Engineer: The target is the medium/long-chain acyl-CoA thioesterase YigI from Parvibaculaceae: MSPAATPAHDASPLAPIDTEKLDGELRRVADAVLGQPFTRLLGTRITEISAGTLTLAIDNRQDLSQQNGFIHGGVIGYLADNACAAVAGTMRPEGALGAVTAEYKINILRPAVGHTAVSRATIIRAGRSQSVTEARVSCITGTEEKLVAVALATISYLYP

The starting binder is a nanobody: QWQLVESGGGLVQAGGSLRLSCTASGRTFSNYAMGWYRQTAGNEREWVAFILGNGNTMYADSVKGRFTISRDNAKNTVYLQMNSLKPEDTAVYYCARVVFASDDKSEADYWGQGTPVTVSS

Backbone model:
């Protein structure tokens, strides 16, 4: 055994989830998020997913930076928007084909400085037409995590 | 594929208590929402209680303060503690994996076989 007889969550909290262990709606959401070409372009991963919660993470790099070296505000906005929309899918009503953002508001609280940005989303209220979701975006360096943005979103379900 | 097996139903006097258990034979149990439903003869199933992956709970108004849903993720088990039972609680109780819940609708993709509960006067 490695020196950590680790808790039930052996993987780093920033490690990508293993989607092969999921089925049903959680697998469908994970595959949809990870299958987006934009997810691949930005290097986004899912680190946690459950009914009503979802976390996205992205590692900082030069081409995600604004001119002062902070993670670009557009990347922070993307992380909030994408996590808010994706989490709505984890409690998706019957017949819905997918979910899209109808609107979101984001408040930037701090400069986005760190090695990894994470967006932690939860469902506030699920409905058949729309869900209200929130995301909290943080930047992590080592063990230090700082909240950099919060967002509230209305996510619309798409029906045939 | 998941299988759900309920147990703990039976006959009980009004005012008594029962604890229902439901064991899931599926992977990643802790990630999924679970719920209890009940059904009387000739009626549609109604939701009773839900518990989300993060532990948050919701209850139908008819059972608030009397019933408690809980889960033990290490045992792949969800419980329903039913206290202060009334004859109106008589039903077949079903465990389910919940995929959607709102004020007026709920949906599940896996169901147990049901366990009967009878509350006598």
């Amino acid at each position: 055994m490695s020196p950590a007889a680790t808790p039930a969550h052996d993987a780093s909290p920033l490690a990508p989830i293993d989607t092969e262990k999921l089925d049903g709606e959680l697998r469908r959401v994970a595959d949809a998020v990870l299958g987006q070409p934009f997810t691949r372009l930005l290097g986004t991963r899912i680190t946690e997913i459950s009914a009503g919660t979802l976390t996205l993470a992205i590692d900082n790099r030069q081409d995600l930076s604004q001119q002062n070296g902070f993670i670009h505000g557009g990347v922070i906005g993307y992380l909030a928007d994408n996590a808010c929309a994706a989490v709505a899918g984890t409690m998706r009503p019957e017949g819905a084909l997918g979910a899209v953002t109808a609107e979101y508001k984001i408040n930037i609280l701090r400069p986005a400085v760190g090695h990894t940005a994470v967006s932690r989303a939860t469902i506030i209220r699920a409905g058949r037409s729309q869900s209200v979701t929130e995301a909290r975006v943080s930047c992590i360096t080592g063990t230090e995590e700082k909240l950099v943005a919060v967002a509230l979103a209305t996510i619309s379900y798409l029906y045939p | 594929q998941w299988q759900l097996v309920e147990s703990g139903g039976g006959l009980v006097q009004a005012g008594g208590s029962l604890r229902l258990s439901c064991t899931a034979s599926g992977r990643t149990f802790s990630n999924y929402a679970m719920g209890w439903y009940r059904q009387t003869a000739g009626n549609e199933r109604e939701w009773v209680a839900f518990i989300l992956g993060n532990g948050n709970t919701m209850y139908a108004d008819s059972v608030k303060g009397r019933f408690t849903i809980s889960r033990d993720n290490a045992k792949n088990t969800v419980y329903l503690q039913m206290n202060s039972l009334k004859p109106e609680d008589t039903a077949v109780y079903y465990c389910a994996r919940v995929v959607f819940a709102s004020d007026d609708k709920s949906e599940a993709d896996y169901w147990g076989q049901g366990t009967p509960v009878t509350v006598s006067s």

Where do they meet?

Analyst: The site spans target residues K21 to L26, E48 to T53, T90 to E94 and R125 to R128, mixing loops with helix and strand. Numbering is sequential along each chain, with no antibody scheme. Every structure and outcome here is a prediction, and nothing is measured. Each mutant is compared with the reference, the best design so far.

Engineer: What do F100L and K105H do in CDR3?

Analyst: That mutant is expected to be a much weaker binder. F100 rests against target R92, P93, G127 and R128, while K105 only grazes R128. The mutant has no reliable placement. Losing the ring is the likelier cause, though the swaps come together.

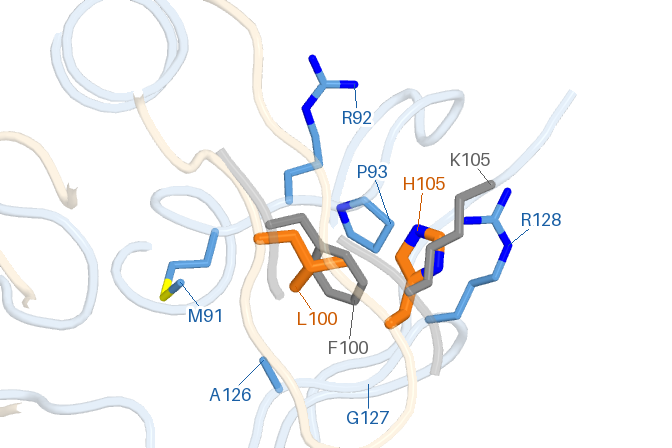
F100L and K105H near target R92, P93 and R128, with old side chains gray, new ones orange and target residues blue. These views use one predicted model apiece and draw its polar contacts as dashes; some don't hold up in repeat predictions, and the text doesn't count them.

Engineer: And Y32M with F100D?

Analyst: A far weaker binder is expected, with no dependable pose. In CDR1, Y32 hydrogen-bonds to the side chain and backbone of target D23 and leans on L26. Methionine lacks that hydroxyl, and aspartate replaces F100's broad face with a small charge. Either could matter.

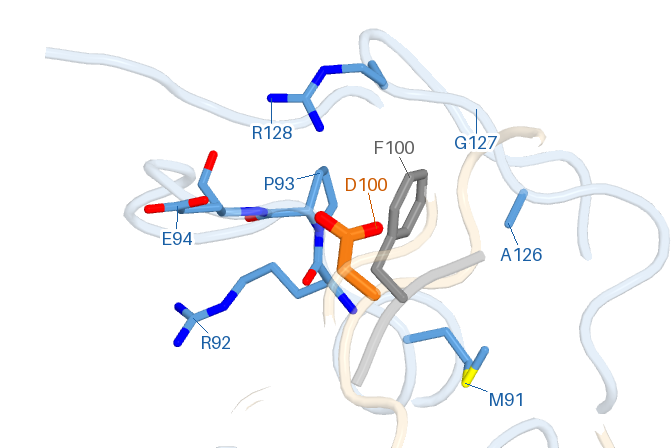
F100D overlaid on the reference pose, near target R92, P93 and R128.

Engineer: How about F100G with E107G?

Analyst: It is expected to be a weaker binder. G100 merely brushes target M91 to P93. Binder E107 packs against target P93 and E94, hydrogen-bonds to E94's backbone and pairs with R128, and glycine gives up nearly all of that. Binder D104 gains a salt bridge to R128, perhaps cushioning the loss.

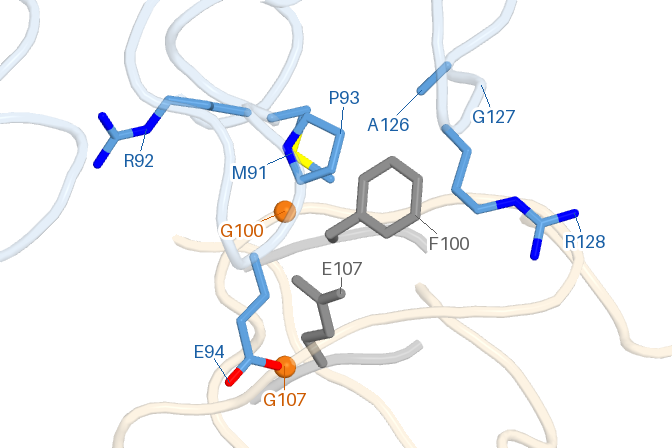
F100G and E107G beside target P93, E94 and R128.

Engineer: What about D103P?

Analyst: The expectation is a much weaker binder. This CDR3 aspartate forms a salt bridge with target R125, and the mutant cannot be placed with confidence. Proline removes the charge and restricts the backbone, so both effects may contribute.

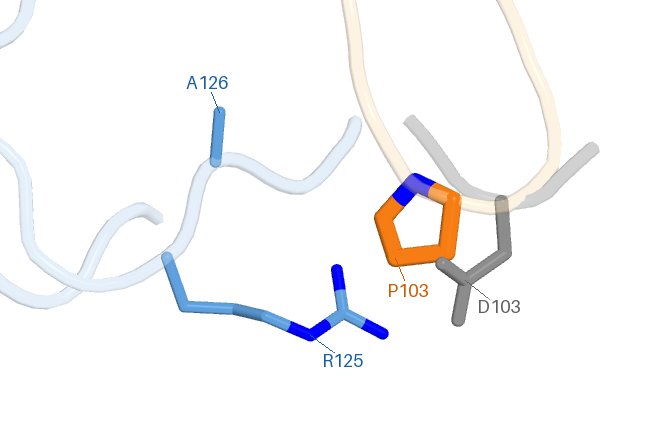
D103P overlaid on the reference pose, beside target R125 and A126.

Engineer: And F100A alone?

Analyst: This is expected to be a far weaker binder. Of the ring's partners, alanine keeps only target P93, suggesting that a methyl group cannot span this surface. The contacts don't fully explain why the double glycine mutant suffers less.

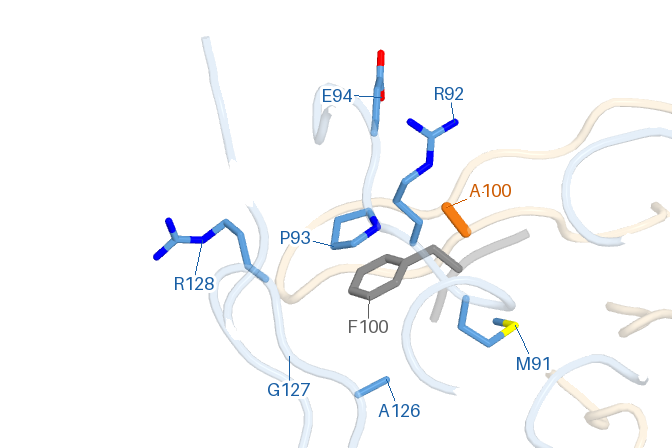
F100A among target R92, P93, G127 and R128.

Engineer: What happens with N31F and Y32V in CDR1?

Analyst: They are expected to make a much weaker binder. N31 hydrogen-bonds to the backbone of target I49 and A51 and lies against S50. The mutant has no settled pose, plausibly because neither new side chain can hydrogen-bond, leaving target I49 and D23 without those partners.

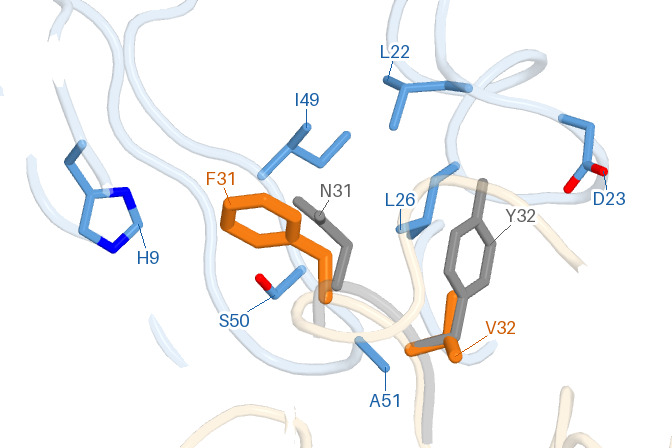
N31F and Y32V overlaid on the reference pose, near target D23, L26 and I49.

Engineer: And Y110K in CDR3?

Analyst: An equally strong binder, roughly, is expected. Either residue only skims target D23, so the added positive charge finds no salt bridge. The starting design remains the reference.

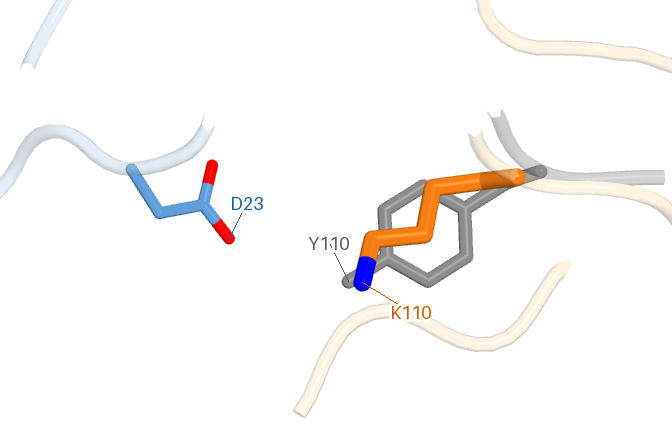
Y110K beside target D23.

Engineer: What about S30R with K105G?

Analyst: This mutant is expected to be a stronger binder and becomes the reference. Before and after, position 30 in CDR1 grazes target S50, and position 105 grazes target R128. Those contacts don't explain the gain, and neither swap can take sole credit.

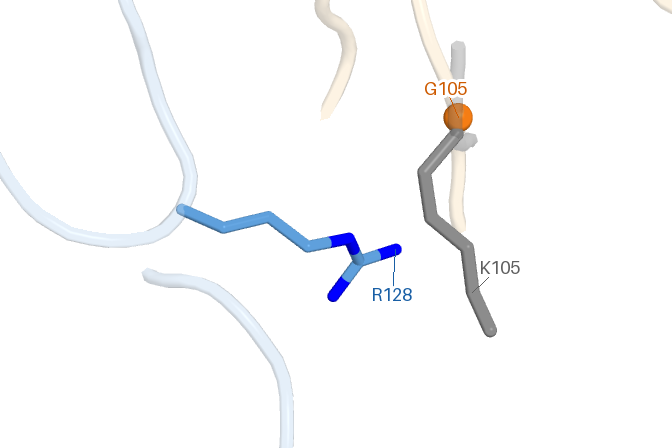
K105G beside target R128.

Engineer: From there, what does R97K do?

Analyst: A far weaker binder is expected. R97, at the base of CDR3, forms a salt bridge with target D23. Lysine keeps the charge, yet no trustworthy pose emerges, suggesting that arginine's reach or its forked hydrogen-bonding tip matters.

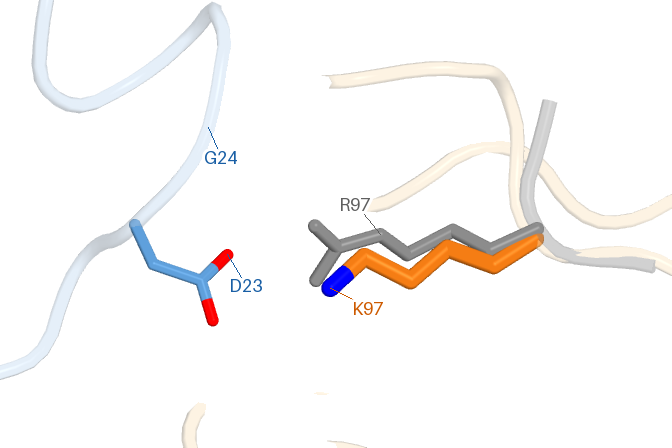
R97K overlaid on the reference pose, near target D23 and G24.

Engineer: And R27Y with L52I?

Analyst: Expected binding is about unchanged, so neither is kept. CDR1's R27 packs against target K21, which tyrosine hardly reaches. CDR2's L52 rests on target M91, whereas isoleucine just brushes A51. Binder N54 also loses its packing against target T53. These contacts appear dispensable.

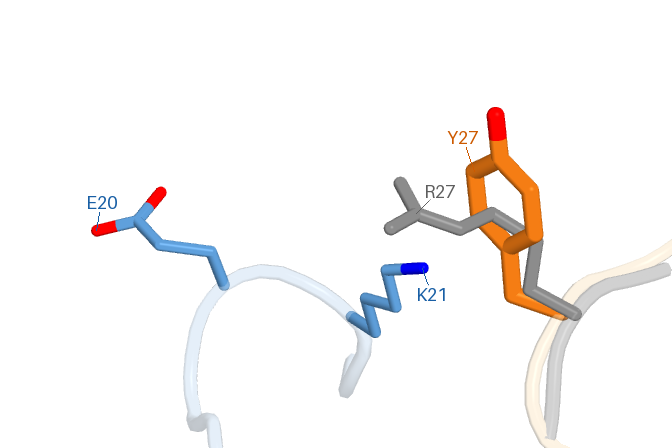
R27Y near target E20 and K21.

Engineer: How does N31Y with E107G fare?

Analyst: It is expected to be a much weaker binder, with no convincing placement. It removes both the amide facing target I49's backbone and the carboxylate paired with target R128. Disturbing two loops at once may be too much.

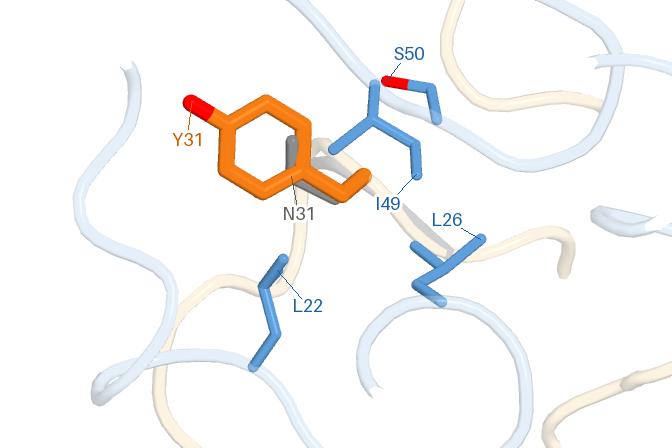
N31Y overlaid on the reference pose, near target L26, I49 and S50.

Engineer: And N31Y with T28D?

Analyst: Again the expectation is a far weaker binder. CDR1's T28 hydrogen-bonds to target K21's backbone and nestles against K21 and L22. With its hydroxyl and N31's amide gone, the pose is uncertain. N31Y is common to both mutants, but neither isolates it.

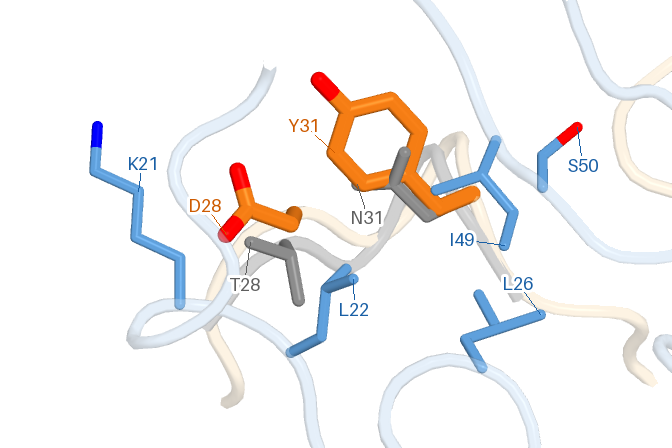
N31Y and T28D near target K21, L22 and I49.

Engineer: What does V99R do in CDR3?

Analyst: It is expected to give a stronger binder, and it joins the reference. Valine makes only glancing contact with target E25 and T90 to R92. Arginine packs against E25 and forms a salt bridge with it, apparently outweighing the nearby positive charge of target R92.

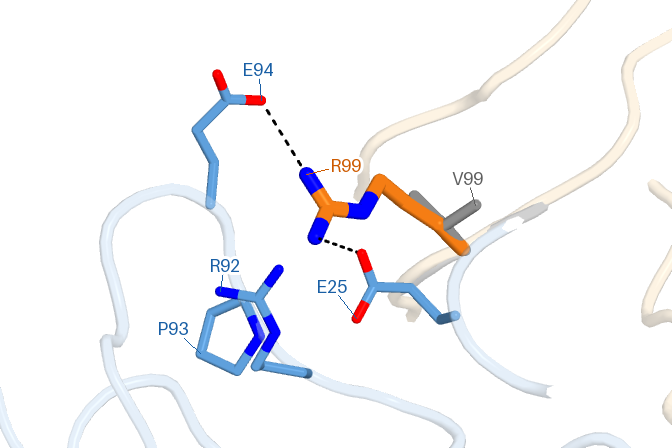
V99R near target E25, R92 and E94.

Engineer: And F100D with S106Q?

Analyst: A much weaker binder is expected. D100 keeps packing only with target P93, and Q106 loses serine's faint touch on target R128. Binder E107 also loses its bonds to target E94 and R128, so the ring may help position the rest of CDR3.

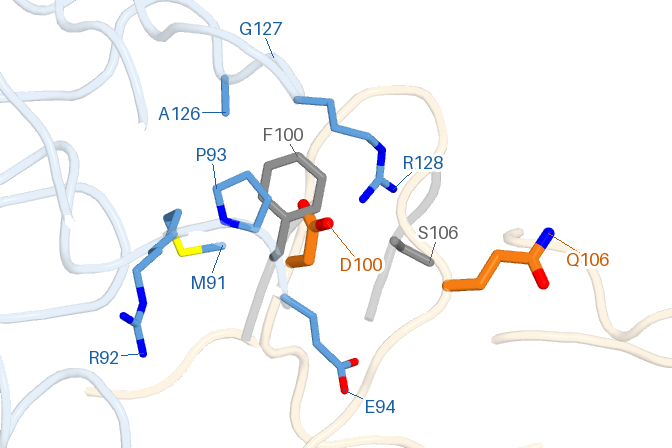
F100D and S106Q near target P93, E94 and R128.

Engineer: What about R30T?

Analyst: It is expected to be a comparable binder, and R30 stays. Arginine only grazes target S50, and threonine makes no lasting contact, so this reference seems to depend little on that side chain.

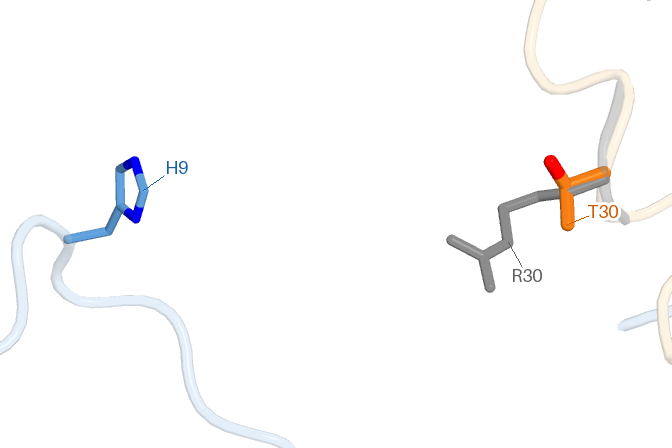
R30T with target H9.

Engineer: And Y32N with N54L?

Analyst: That pair is expected to make a far weaker binder. N32 loses the hydrogen bonds to target D23 and scarcely reaches L26. Binder T28 loses its bond to target K21, although F100 gains packing against target A126. Position 54 rests on target T53 either way, which points to the missing tyrosine.

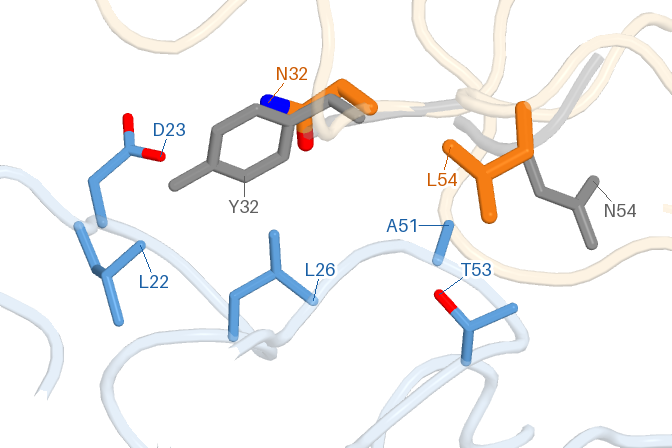
Y32N and N54L near target D23, L26 and T53.

Engineer: What about N31R with S102G?

Analyst: A stronger binder is expected, and both swaps enter the reference. R31 keeps contact with target I49, S50 and A51, trading a hydrogen bond to S50 for a salt bridge with E48. Binder R30 now pairs with E48 too, while R99 and D103 gain packing against target E94 and R125, respectively. Binder T28 loses its bond to target K21. CDR3's position 102 skims target A126 either way, so the new charge pairs are a plausible cause, though N31R isn't isolated.

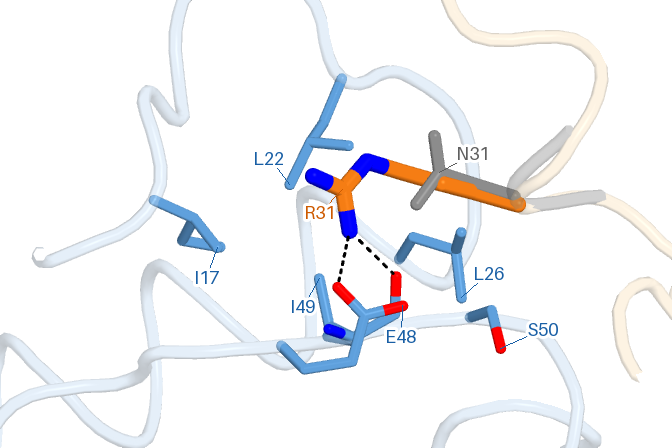
N31R near target E48, I49 and S50.

Engineer: And A101P with A108V in CDR3?

Analyst: This is expected to be a weaker binder. P101 packs against target M91, which alanine only brushes, but binder F100 loses M91 and R92 while gaining A126. Binder D103 also loses packing against target R125. Position 108 has no stable contact either way. Proline may reshape the loop at its neighbors' expense.

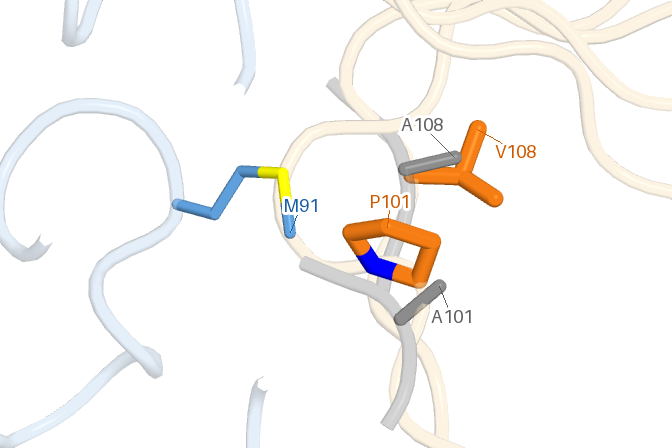
A101P and A108V with target M91.

Engineer: Which design ranks highest overall?

Analyst: The one carrying S30R, N31R, V99R, S102G and K105G, which has a confidently modelled interface and is expected to be a much stronger binder than the start: QWQLVESGGGLVQAGGSLRLSCTASGRTFRRYAMGWYRQTAGNEREWVAFILGNGNTMYADSVKGRFTISRDNAKNTVYLQMNSLKPEDTAVYYCARVRFAGDDGSEADYWGQGTPVTVSS

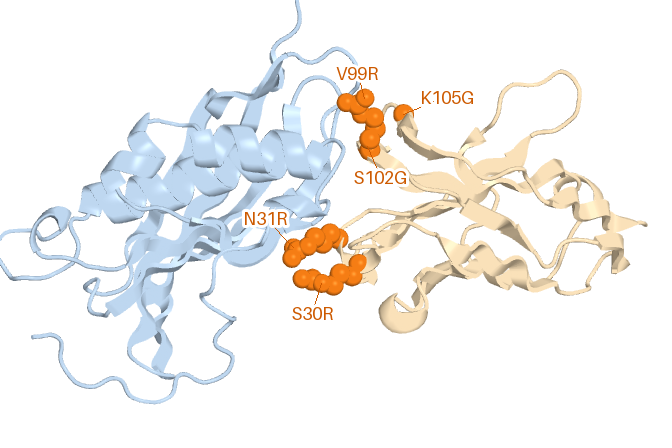
The whole final complex, with the target pale blue, the binder pale orange and side chains that differ from the start as orange spheres.

Engineer: So what does this target want from a binder?

Analyst: The predictions favor matched charges around two aromatic residues. Binder arginines face the target's acids: R97 with D23, R99 with E25, and R30 and R31 with E48. Binder acids face its arginines: D103 with R125, and E107 with R128. Binder F100 supplies a broad ring between the target loops carrying P93 and G127, and Y32 offers a ring for target L26 and a hydroxyl for D23.

They disfavor shrinking or charging F100, lysine at 97 and proline at 103. On paired swaps only, they also argue against replacing Y32 or E107, aromatics at 31 and proline at 101. Binder positions 27, 52 and 110 appear more forgiving.